# Side-chain replacements in an antibody Fv against a DUF5615 protein

The target is a bacterial DUF5615 domain-containing protein.

Target sequence: MSPKYLIDVNLPYYFSFWNNPEYIHQLDIERTAKDSDIWSYAQRGAMTIVTKDSDFSNRMLVSLPPPRVIHFRVGNITMKAFHSLVAGIWNEAIELSENYKLVVIFDDKIEAFN

Starting Fv: VH: QVQLVQSGAEVKKPGASVKVSCKASGYTFIFFQMHWVRQAPGQGLEWMGRIPIFFNKIKYAPRLQDRVTMTRDTSTSTVYMELSSLRSEDTAVYYCARLEAFFYGDYWGQGTTVTVSS VL: DVVMTQSPLSLPVTLGQPASISCKSSQSLLDLNGVRALHWFQQRPGQSPRRLIYKASNRDSGVPDRFSGSGSGTDFTLKISRVEAEDVGVYYCMQDLNGLGTFGQGTRLEIK

Structure prediction before any mutation:
Amino acid sequence: MSPKYLIDVNLPYYFSFWNNPEYIHQLDIERTAKDSDIWSYAQRGAMTIVTKDSDFSNRMLVSLPPPRVIHFRVGNITMKAFHSLVAGIWNEAIELSENYKLVVIFDDKIEAFN
Amino acid sequence: QVQLVQSGAEVKKPGASVKVSCKASGYTFIFFQMHWVRQAPGQGLEWMGRIPIFFNKIKYAPRLQDRVTMTRDTSTSTVYMELSSLRSEDTAVYYCARLEAFFYGDYWGQGTTVTVSS
Amino acid sequence: DVVMTQSPLSLPVTLGQPASISCKSSQSLLDLNGVRALHWFQQRPGQSPRRLIYKASNRDSGVPDRFSGSGSGTDFTLKISRVEAEDVGVYYCMQDLNGLGTFGQGTRLEIK
């Protein structure tokens, strides 16, 4: 069994929305891996990278899938606010990621790019 | 299903080296890491090191780092542990193990007995 | 180097009674992401080890719910709510905070 989503080191580890077989967190893979190595890892597994880091989304804009990217582009928000945001949009973000190479989540909208 | 199958028992003299293999099957080898753990007769477990297969950023137990080398061969899904300058206290059962969080779980090889006799 | 100290080293228990094993580390096992890098393993006689609990309190798949783990930064406990005959073996805690593993000395659980 291989994961479908790779959760970036800067996102919560204990989080109900990615605590199942489809997800792997970077903390469980290699804590100090370079972004280029994380990209290659996700590419090899045809994964979607879930991140707060614009470097992954910028690279996705000029690349072909795999990998795909879901980019949280939110400001400094509390864990409670982040949980509420994800609760409201996660199913839509996943569905969009199946059809678009890049999905960007803002605090008030979602955008998808090919 | 996940299996880790190790090479057979070894008998060595002090000063020699031993290389134990661990062949993985039933999962995508490159996405995970492998640990090596040994157990001397009547003693507890001793962690020796780990090798993340894709990243190859190996960490060794400090007590052993001058004598242990871990490598992998992705074409055969096999991890190797080589211990040099063997001493009688290196007599132990050597295990490979995949120790991953959540549902990926833990899997252990059957163990390889290495006997170092003077 | 992180030192892991288990107590007791020998634990005779009556069938059906609870058991508790302590593990103390020489330094906090709470990492920068709030994850507790402490794991519990069981080794039955003549068998390879098996992980029971990872990251202090998370039970591995197939591990009975009578096993539970708890703890803080340096003090950790493995509990068995009702000991069964199959629980005979040696129990180890292990830390891997900075990617470097260390086992405790082990606790031998026996049926009285």

All structures and effects on binding described here come from computation rather than experiment.

## CDR-H2 and CDR-L1

The first step changes VH arginine 50 to asparagine, phenylalanine 54 to tyrosine and alanine 101 to arginine, numbering each chain sequentially. The variant is expected to bind about as well as the start, which remains the incumbent. Asn50 gives up a salt bridge to target Glu30, while Tyr54 keeps a ring against target Ser40 and Tyr41. Arg101 adds a salt bridge to target Asp28 and hydrogen bonds to target Tyr13 and Asn19, so gains and losses may cancel.

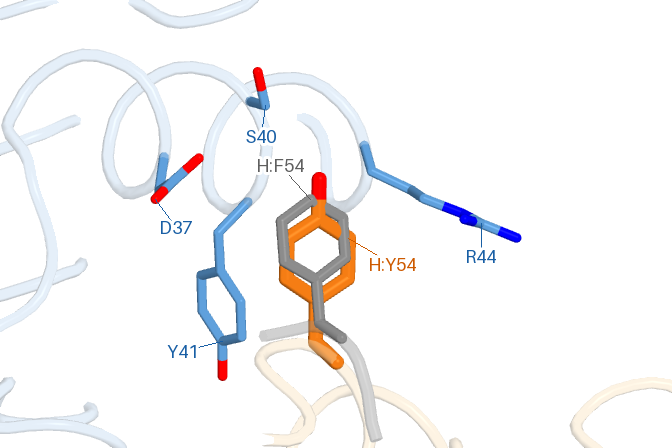
VH phenylalanine 54 to tyrosine, with the old side chain in gray, the new one in orange and target Asp37, Ser40, Tyr41 and Arg44 in blue. Here and below, any dashes link polar atoms that lie close in one sampled model; the text goes by what most predictions agree on, which may be fewer bonds.

Changing VH phenylalanine 55 to tyrosine and VL glycine 34 to leucine makes the design far less likely to bind, by the model. In the incumbent, Phe55 nestles among target Ile29, Glu30, Ala33, Asp37, Ile38 and Tyr41, and Gly34 grazes target Tyr14. A buried hydroxyl or a crowded light-chain loop could be responsible, but no reliable complex is predicted to show which.

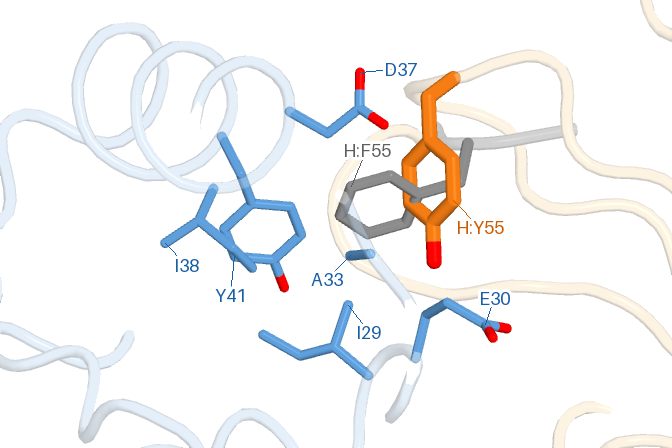
VH phenylalanine 55 to tyrosine, with target Ile29, Glu30, Ala33, Asp37, Ile38 and Tyr41.

The next step pairs VH threonine 28 to alanine with VL asparagine 33 to glutamine. The result is expected to be a stronger binder and becomes the incumbent. Ala28 trades a hydrogen bond to target Ser2 for simple contact. Gln33 still meets target Leu27 and, being longer than asparagine, also hydrogen-bonds to the target backbone at Val9, Leu11 and Tyr13. Elsewhere, VH Tyr104 gains a bond to the backbone of target Tyr23. These bonds plausibly explain the gain, although neither replacement is tested alone.

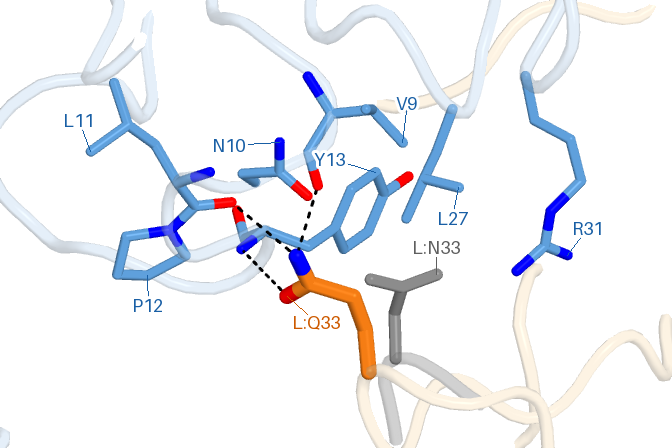
VL asparagine 33 to glutamine, with target Val9 through Tyr13, Leu27 and Arg31.

## The aromatic residues of the heavy chain

With VH phenylalanine 31 to methionine and VH phenylalanine 102 to methionine, predicted binding is essentially unchanged, and the incumbent stays. Met31 preserves the backbone hydrogen bond to target Tyr41 and contact with target Gly45, but loses target Ser2, Arg44 and Met47. Met102 only brushes target Tyr13 and Asn19, where the ring had rested. VH Tyr104 newly reaches target Pro3, though the contacts do not fully explain why the losses cost so little.

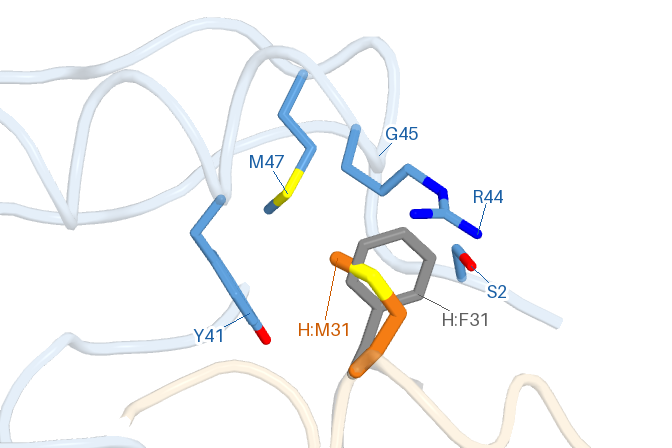
VH phenylalanine 31 to methionine, with target Ser2, Tyr41, Arg44, Gly45 and Met47.

A variant carrying VH tyrosine 104 to methionine and VL glutamine 33 to tryptophan is expected to be a weaker binder and is set aside. Met104 touches target Pro21 but lacks the tyrosine's hydrogen bonds to the backbone of target Pro21 and Tyr23. Trp33 lies against target Val9, Leu27 and Arg31 without the glutamine's backbone bonds. Nonpolar contact apparently fails to repay the lost bonds at one or both sites.

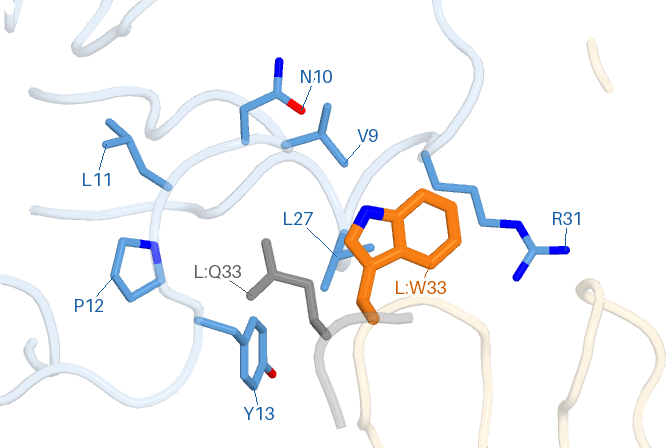
VL glutamine 33 to tryptophan, with target Val9 through Tyr13, Leu27 and Arg31.

The following step combines VH phenylalanine 103 to aspartate with VL lysine 55 to phenylalanine. By the model, this design is much less likely to bind, and it is dropped. The incumbent's Phe103 covers target Asn19, Asn20 and Pro21, while Lys55 leans on target Tyr13 and pairs with target Asp28. Removing a positive charge and adding a negative one may suit this partly acidic surface poorly, but the variant has no dependable predicted placement to confirm it.

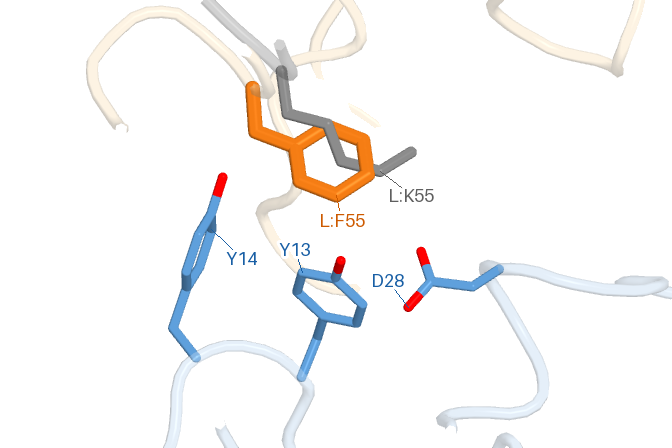
VL lysine 55 to phenylalanine, with target Tyr13, Tyr14 and Asp28.

VH tyrosine 27 to phenylalanine, together with VH phenylalanine 32 to proline, gives what is expected to be a far weaker binder, so the incumbent holds. Tyr27 has no lasting contact with the target, and Phe32 only skims target Met1 and Ile24, so lost contacts explain little. The model settles on no clear complex. Proline restricts the backbone and may distort CDR-H1.

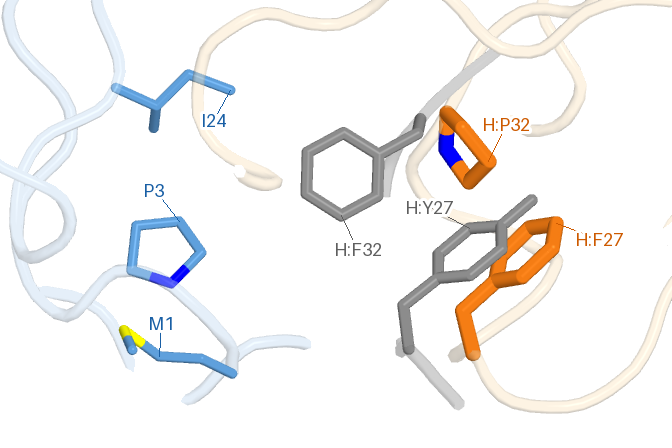
VH phenylalanine 32 to proline and tyrosine 27 to phenylalanine, with target Met1, Pro3 and Ile24.

Changing VH phenylalanine 54 to arginine and VH tyrosine 104 to glutamine leaves the Fv far less likely to bind in the model, and neither is kept. Phe54 had rested on target Ser40, Tyr41 and Arg44, and Tyr104 had bonded to the target backbone at Pro21 and Tyr23. The Fv now docks differently, with Arg54 at target Gly88 and Glu92, and Gln104 at target Tyr100 and Asn114. These new contacts probably signal that the original fit has been lost.

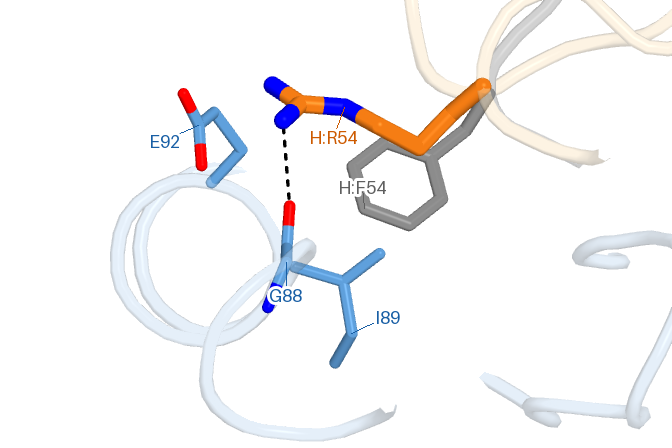
VH phenylalanine 54 to arginine, with the old binder laid onto the new pose beside target Gly88, Ile89 and Glu92.

## Around target Ile29 and Pro21

The next replacements are VH proline 52 to alanine and VL leucine 100 to isoleucine. The design is more likely to bind, by the model, and both are carried forward. Ala52 comes just within reach of target Ile29 and Glu30, where proline made no steady contact, and VL position 100 stays clear of the target. VH Gln33, however, gains a hydrogen bond to the backbone of target Ile29. The benefit may therefore be indirect, through the way the loops settle.

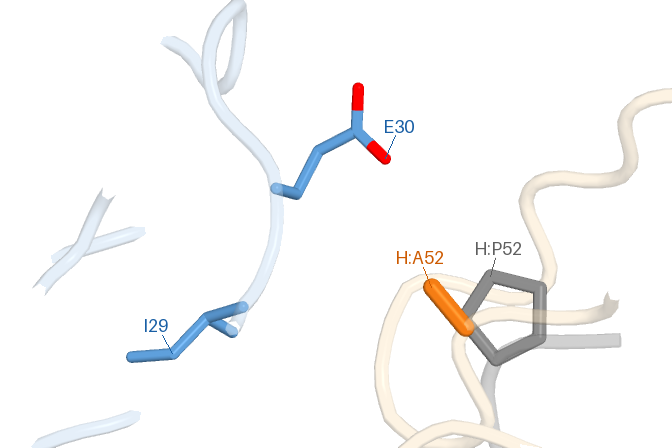
VH proline 52 to alanine, with target Ile29 and Glu30.

With VH phenylalanine 55 to alanine and VH phenylalanine 103 to leucine, the Fv is expected to be a much weaker binder and is discarded. No trustworthy complex emerges. Alanine cannot fill the space that Phe55 occupies between target Ile29 and Tyr41, and leucine removes the ring lying over target Asn19 through Pro21. Both steps that alter Phe55 fare very badly, which casts suspicion on that change without isolating it.

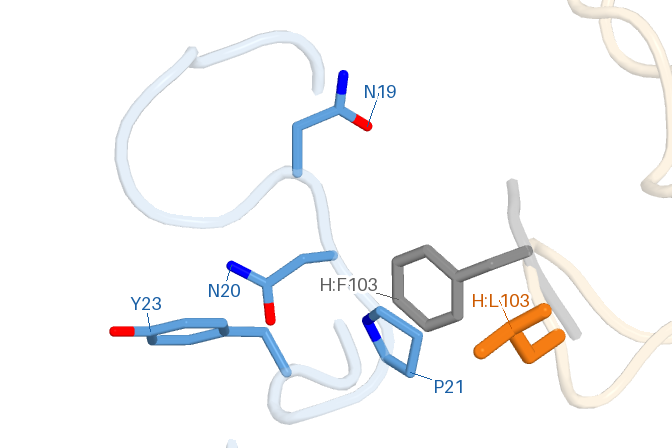
VH phenylalanine 103 to leucine, with target Asn19, Asn20, Pro21 and Tyr23.

VH arginine 50 to tryptophan and VH phenylalanine 103 to methionine together make binding less likely, by the model, and the incumbent stands. Met103 keeps the ring's contacts with target Asn19, Asn20 and Pro21, whereas Trp50 forfeits the salt bridge to target Glu30. VH Lys57 takes over that pairing, but VL Lys55 loses its own with target Asp28. The disturbed charge pairs are a plausible cause.

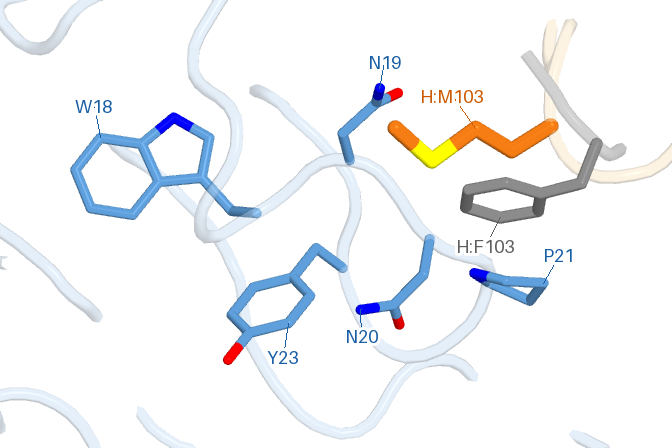
VH phenylalanine 103 to methionine, with target Trp18 through Pro21 and Tyr23.

Another step changes VH glutamine 33 to valine, VH phenylalanine 103 to tyrosine and VL leucine 32 to alanine. This variant is expected to be a stronger binder and takes over as incumbent. Val33 exchanges the backbone hydrogen bond at target Ile29 for nonpolar contact with the same residue. Tyr103 retains the ring's contacts and adds a hydrogen bond to the backbone of target Trp18. Ala32, like the leucine, stays off the target. The combination seems to outweigh the loss of the bond between VL Gln33 and target Leu11.

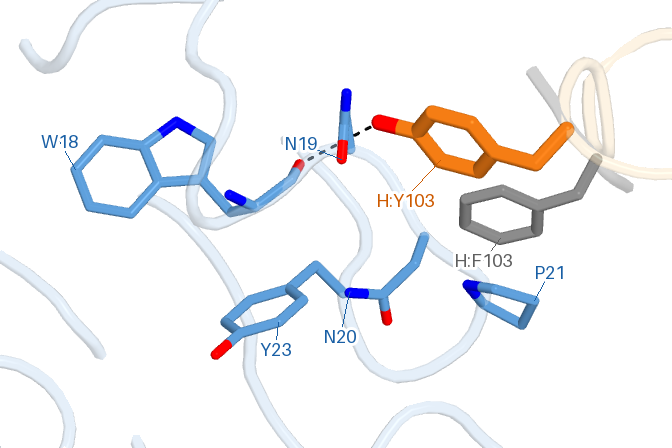
VH phenylalanine 103 to tyrosine, with target Trp18 through Pro21 and Tyr23.

## The heavy-chain loops and CDR-L1

Taking VH alanine 28 to leucine and VH phenylalanine 54 to tryptophan is expected to give a weaker binder, and neither is retained. Leu28 still touches target Ser2. Trp54 keeps target Ser40, Tyr41 and Arg44 and adds a hydrogen bond to Ser40, while VH Lys57 gains one to the backbone of target Thr32. The contacts do not explain the decline, though the larger side chains may fit less comfortably.

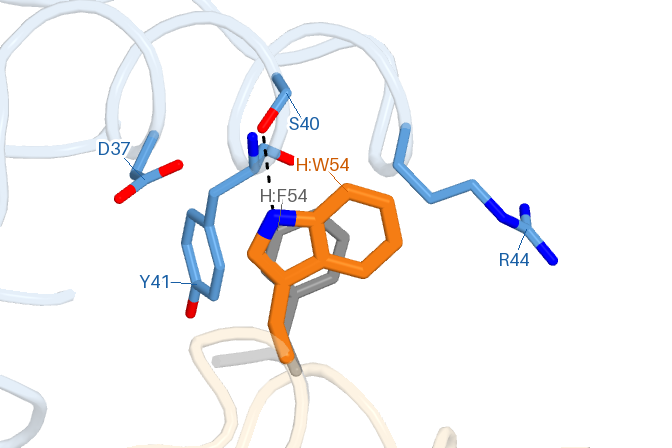
VH phenylalanine 54 to tryptophan, with target Asp37, Ser40, Tyr41 and Arg44.

In CDR-H3, VH glutamate 100 to glutamine is paired with VH tyrosine 103 to glycine. By the model the design is more likely to bind, and it becomes the incumbent. Glu100 had sat at the fringe of target Asp28, so neutral Gln100, which rests against target Ile24, may relieve a repulsion. Gly103 surrenders nearly all the tyrosine's contacts, but VH Phe102 now reaches target Asn20 and Tyr23, and VH Phe31 reaches target Pro3. Glycine may let the neighbouring ring settle closer, although the two effects cannot be separated.

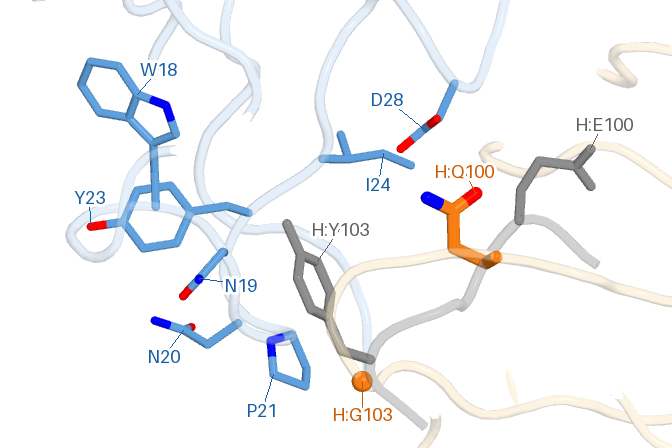
VH tyrosine 103 to glycine and glutamate 100 to glutamine, with target Trp18 through Pro21, Tyr23, Ile24 and Asp28.

VL aspartate 31 to leucine with VL glutamine 33 to tyrosine leaves the design about as likely to bind, by the model, so the incumbent is unchanged. Leu31 swaps a salt bridge with target Arg31 for contact with target Leu27. Tyr33 bonds to the target backbone at Asn10 in place of Val9, and lies along target Asn10, Leu11, Pro12 and Met79. The broader contact may offset the lost charge pair.

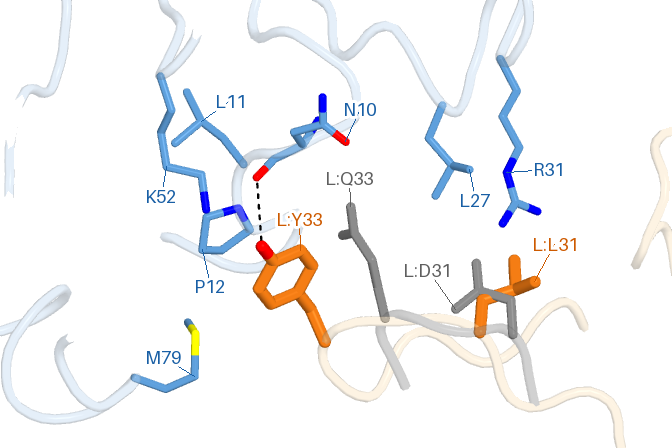
VL glutamine 33 to tyrosine and aspartate 31 to leucine, with target Asn10 through Pro12, Leu27, Arg31 and Met79.

## The interface as a whole

The best design of the series is expected to be a far stronger binder than the start. It differs by VH Ala28, Val33, Ala52, Gln100 and Gly103, and by VL Ala32, Gln33 and Ile100.

Its sequence: VH: QVQLVQSGAEVKKPGASVKVSCKASGYAFIFFVMHWVRQAPGQGLEWMGRIAIFFNKIKYAPRLQDRVTMTRDTSTSTVYMELSSLRSEDTAVYYCARLQAFGYGDYWGQGTTVTVSS VL: DVVMTQSPLSLPVTLGQPASISCKSSQSLLDAQGVRALHWFQQRPGQSPRRLIYKASNRDSGVPDRFSGSGSGTDFTLKISRVEAEDVGVYYCMQDLNGIGTFGQGTRLEIK

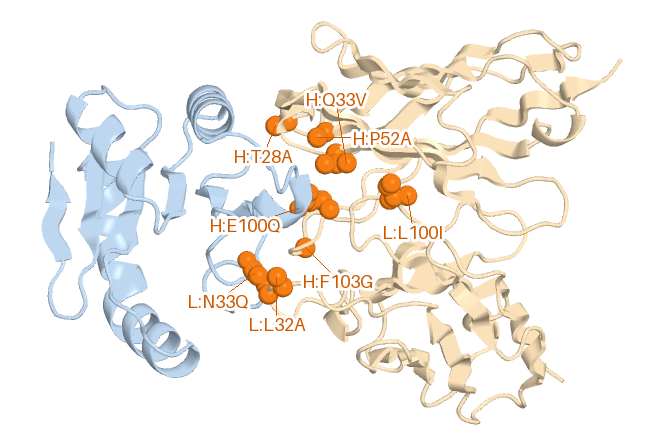
The whole final complex, with the target in pale blue, the binder in pale orange and side chains that differ from the start as orange spheres.

The predictions favor hydrophobic side chains against the target's helical face: VH Val33 at target Ile29, VH Phe55 between target Ile29 and Tyr41, and VH Phe54 and Phe31 around target Tyr41 and Arg44. Methionine appears tolerable at VH 31 and 102. In CDR-H3, the preferred combination is neutral Gln100, Phe102 spread between target Tyr13 and His25, and Tyr104 bonded to the target backbone at Pro21 and Tyr23. Alongside Gln100, VH 103 needs no side chain.

They also favor a residue at VL 33 that can hydrogen-bond to the target backbone near Val9, as glutamine and tyrosine do, and positive charges at VH 50 and VL 55 facing target Glu30 and Asp28. The salt bridges of VH Arg50 and VL Asp31 seem exchangeable when other contacts compensate. Although each was seen only alongside another replacement, the changes the predictions argue against are altering VH Phe55 or Tyr104, arginine or tryptophan at VH 54, tryptophan at VH 50 or VL 33, proline at VH 32, bulk at VL 34 and loss of the charge at VL 55.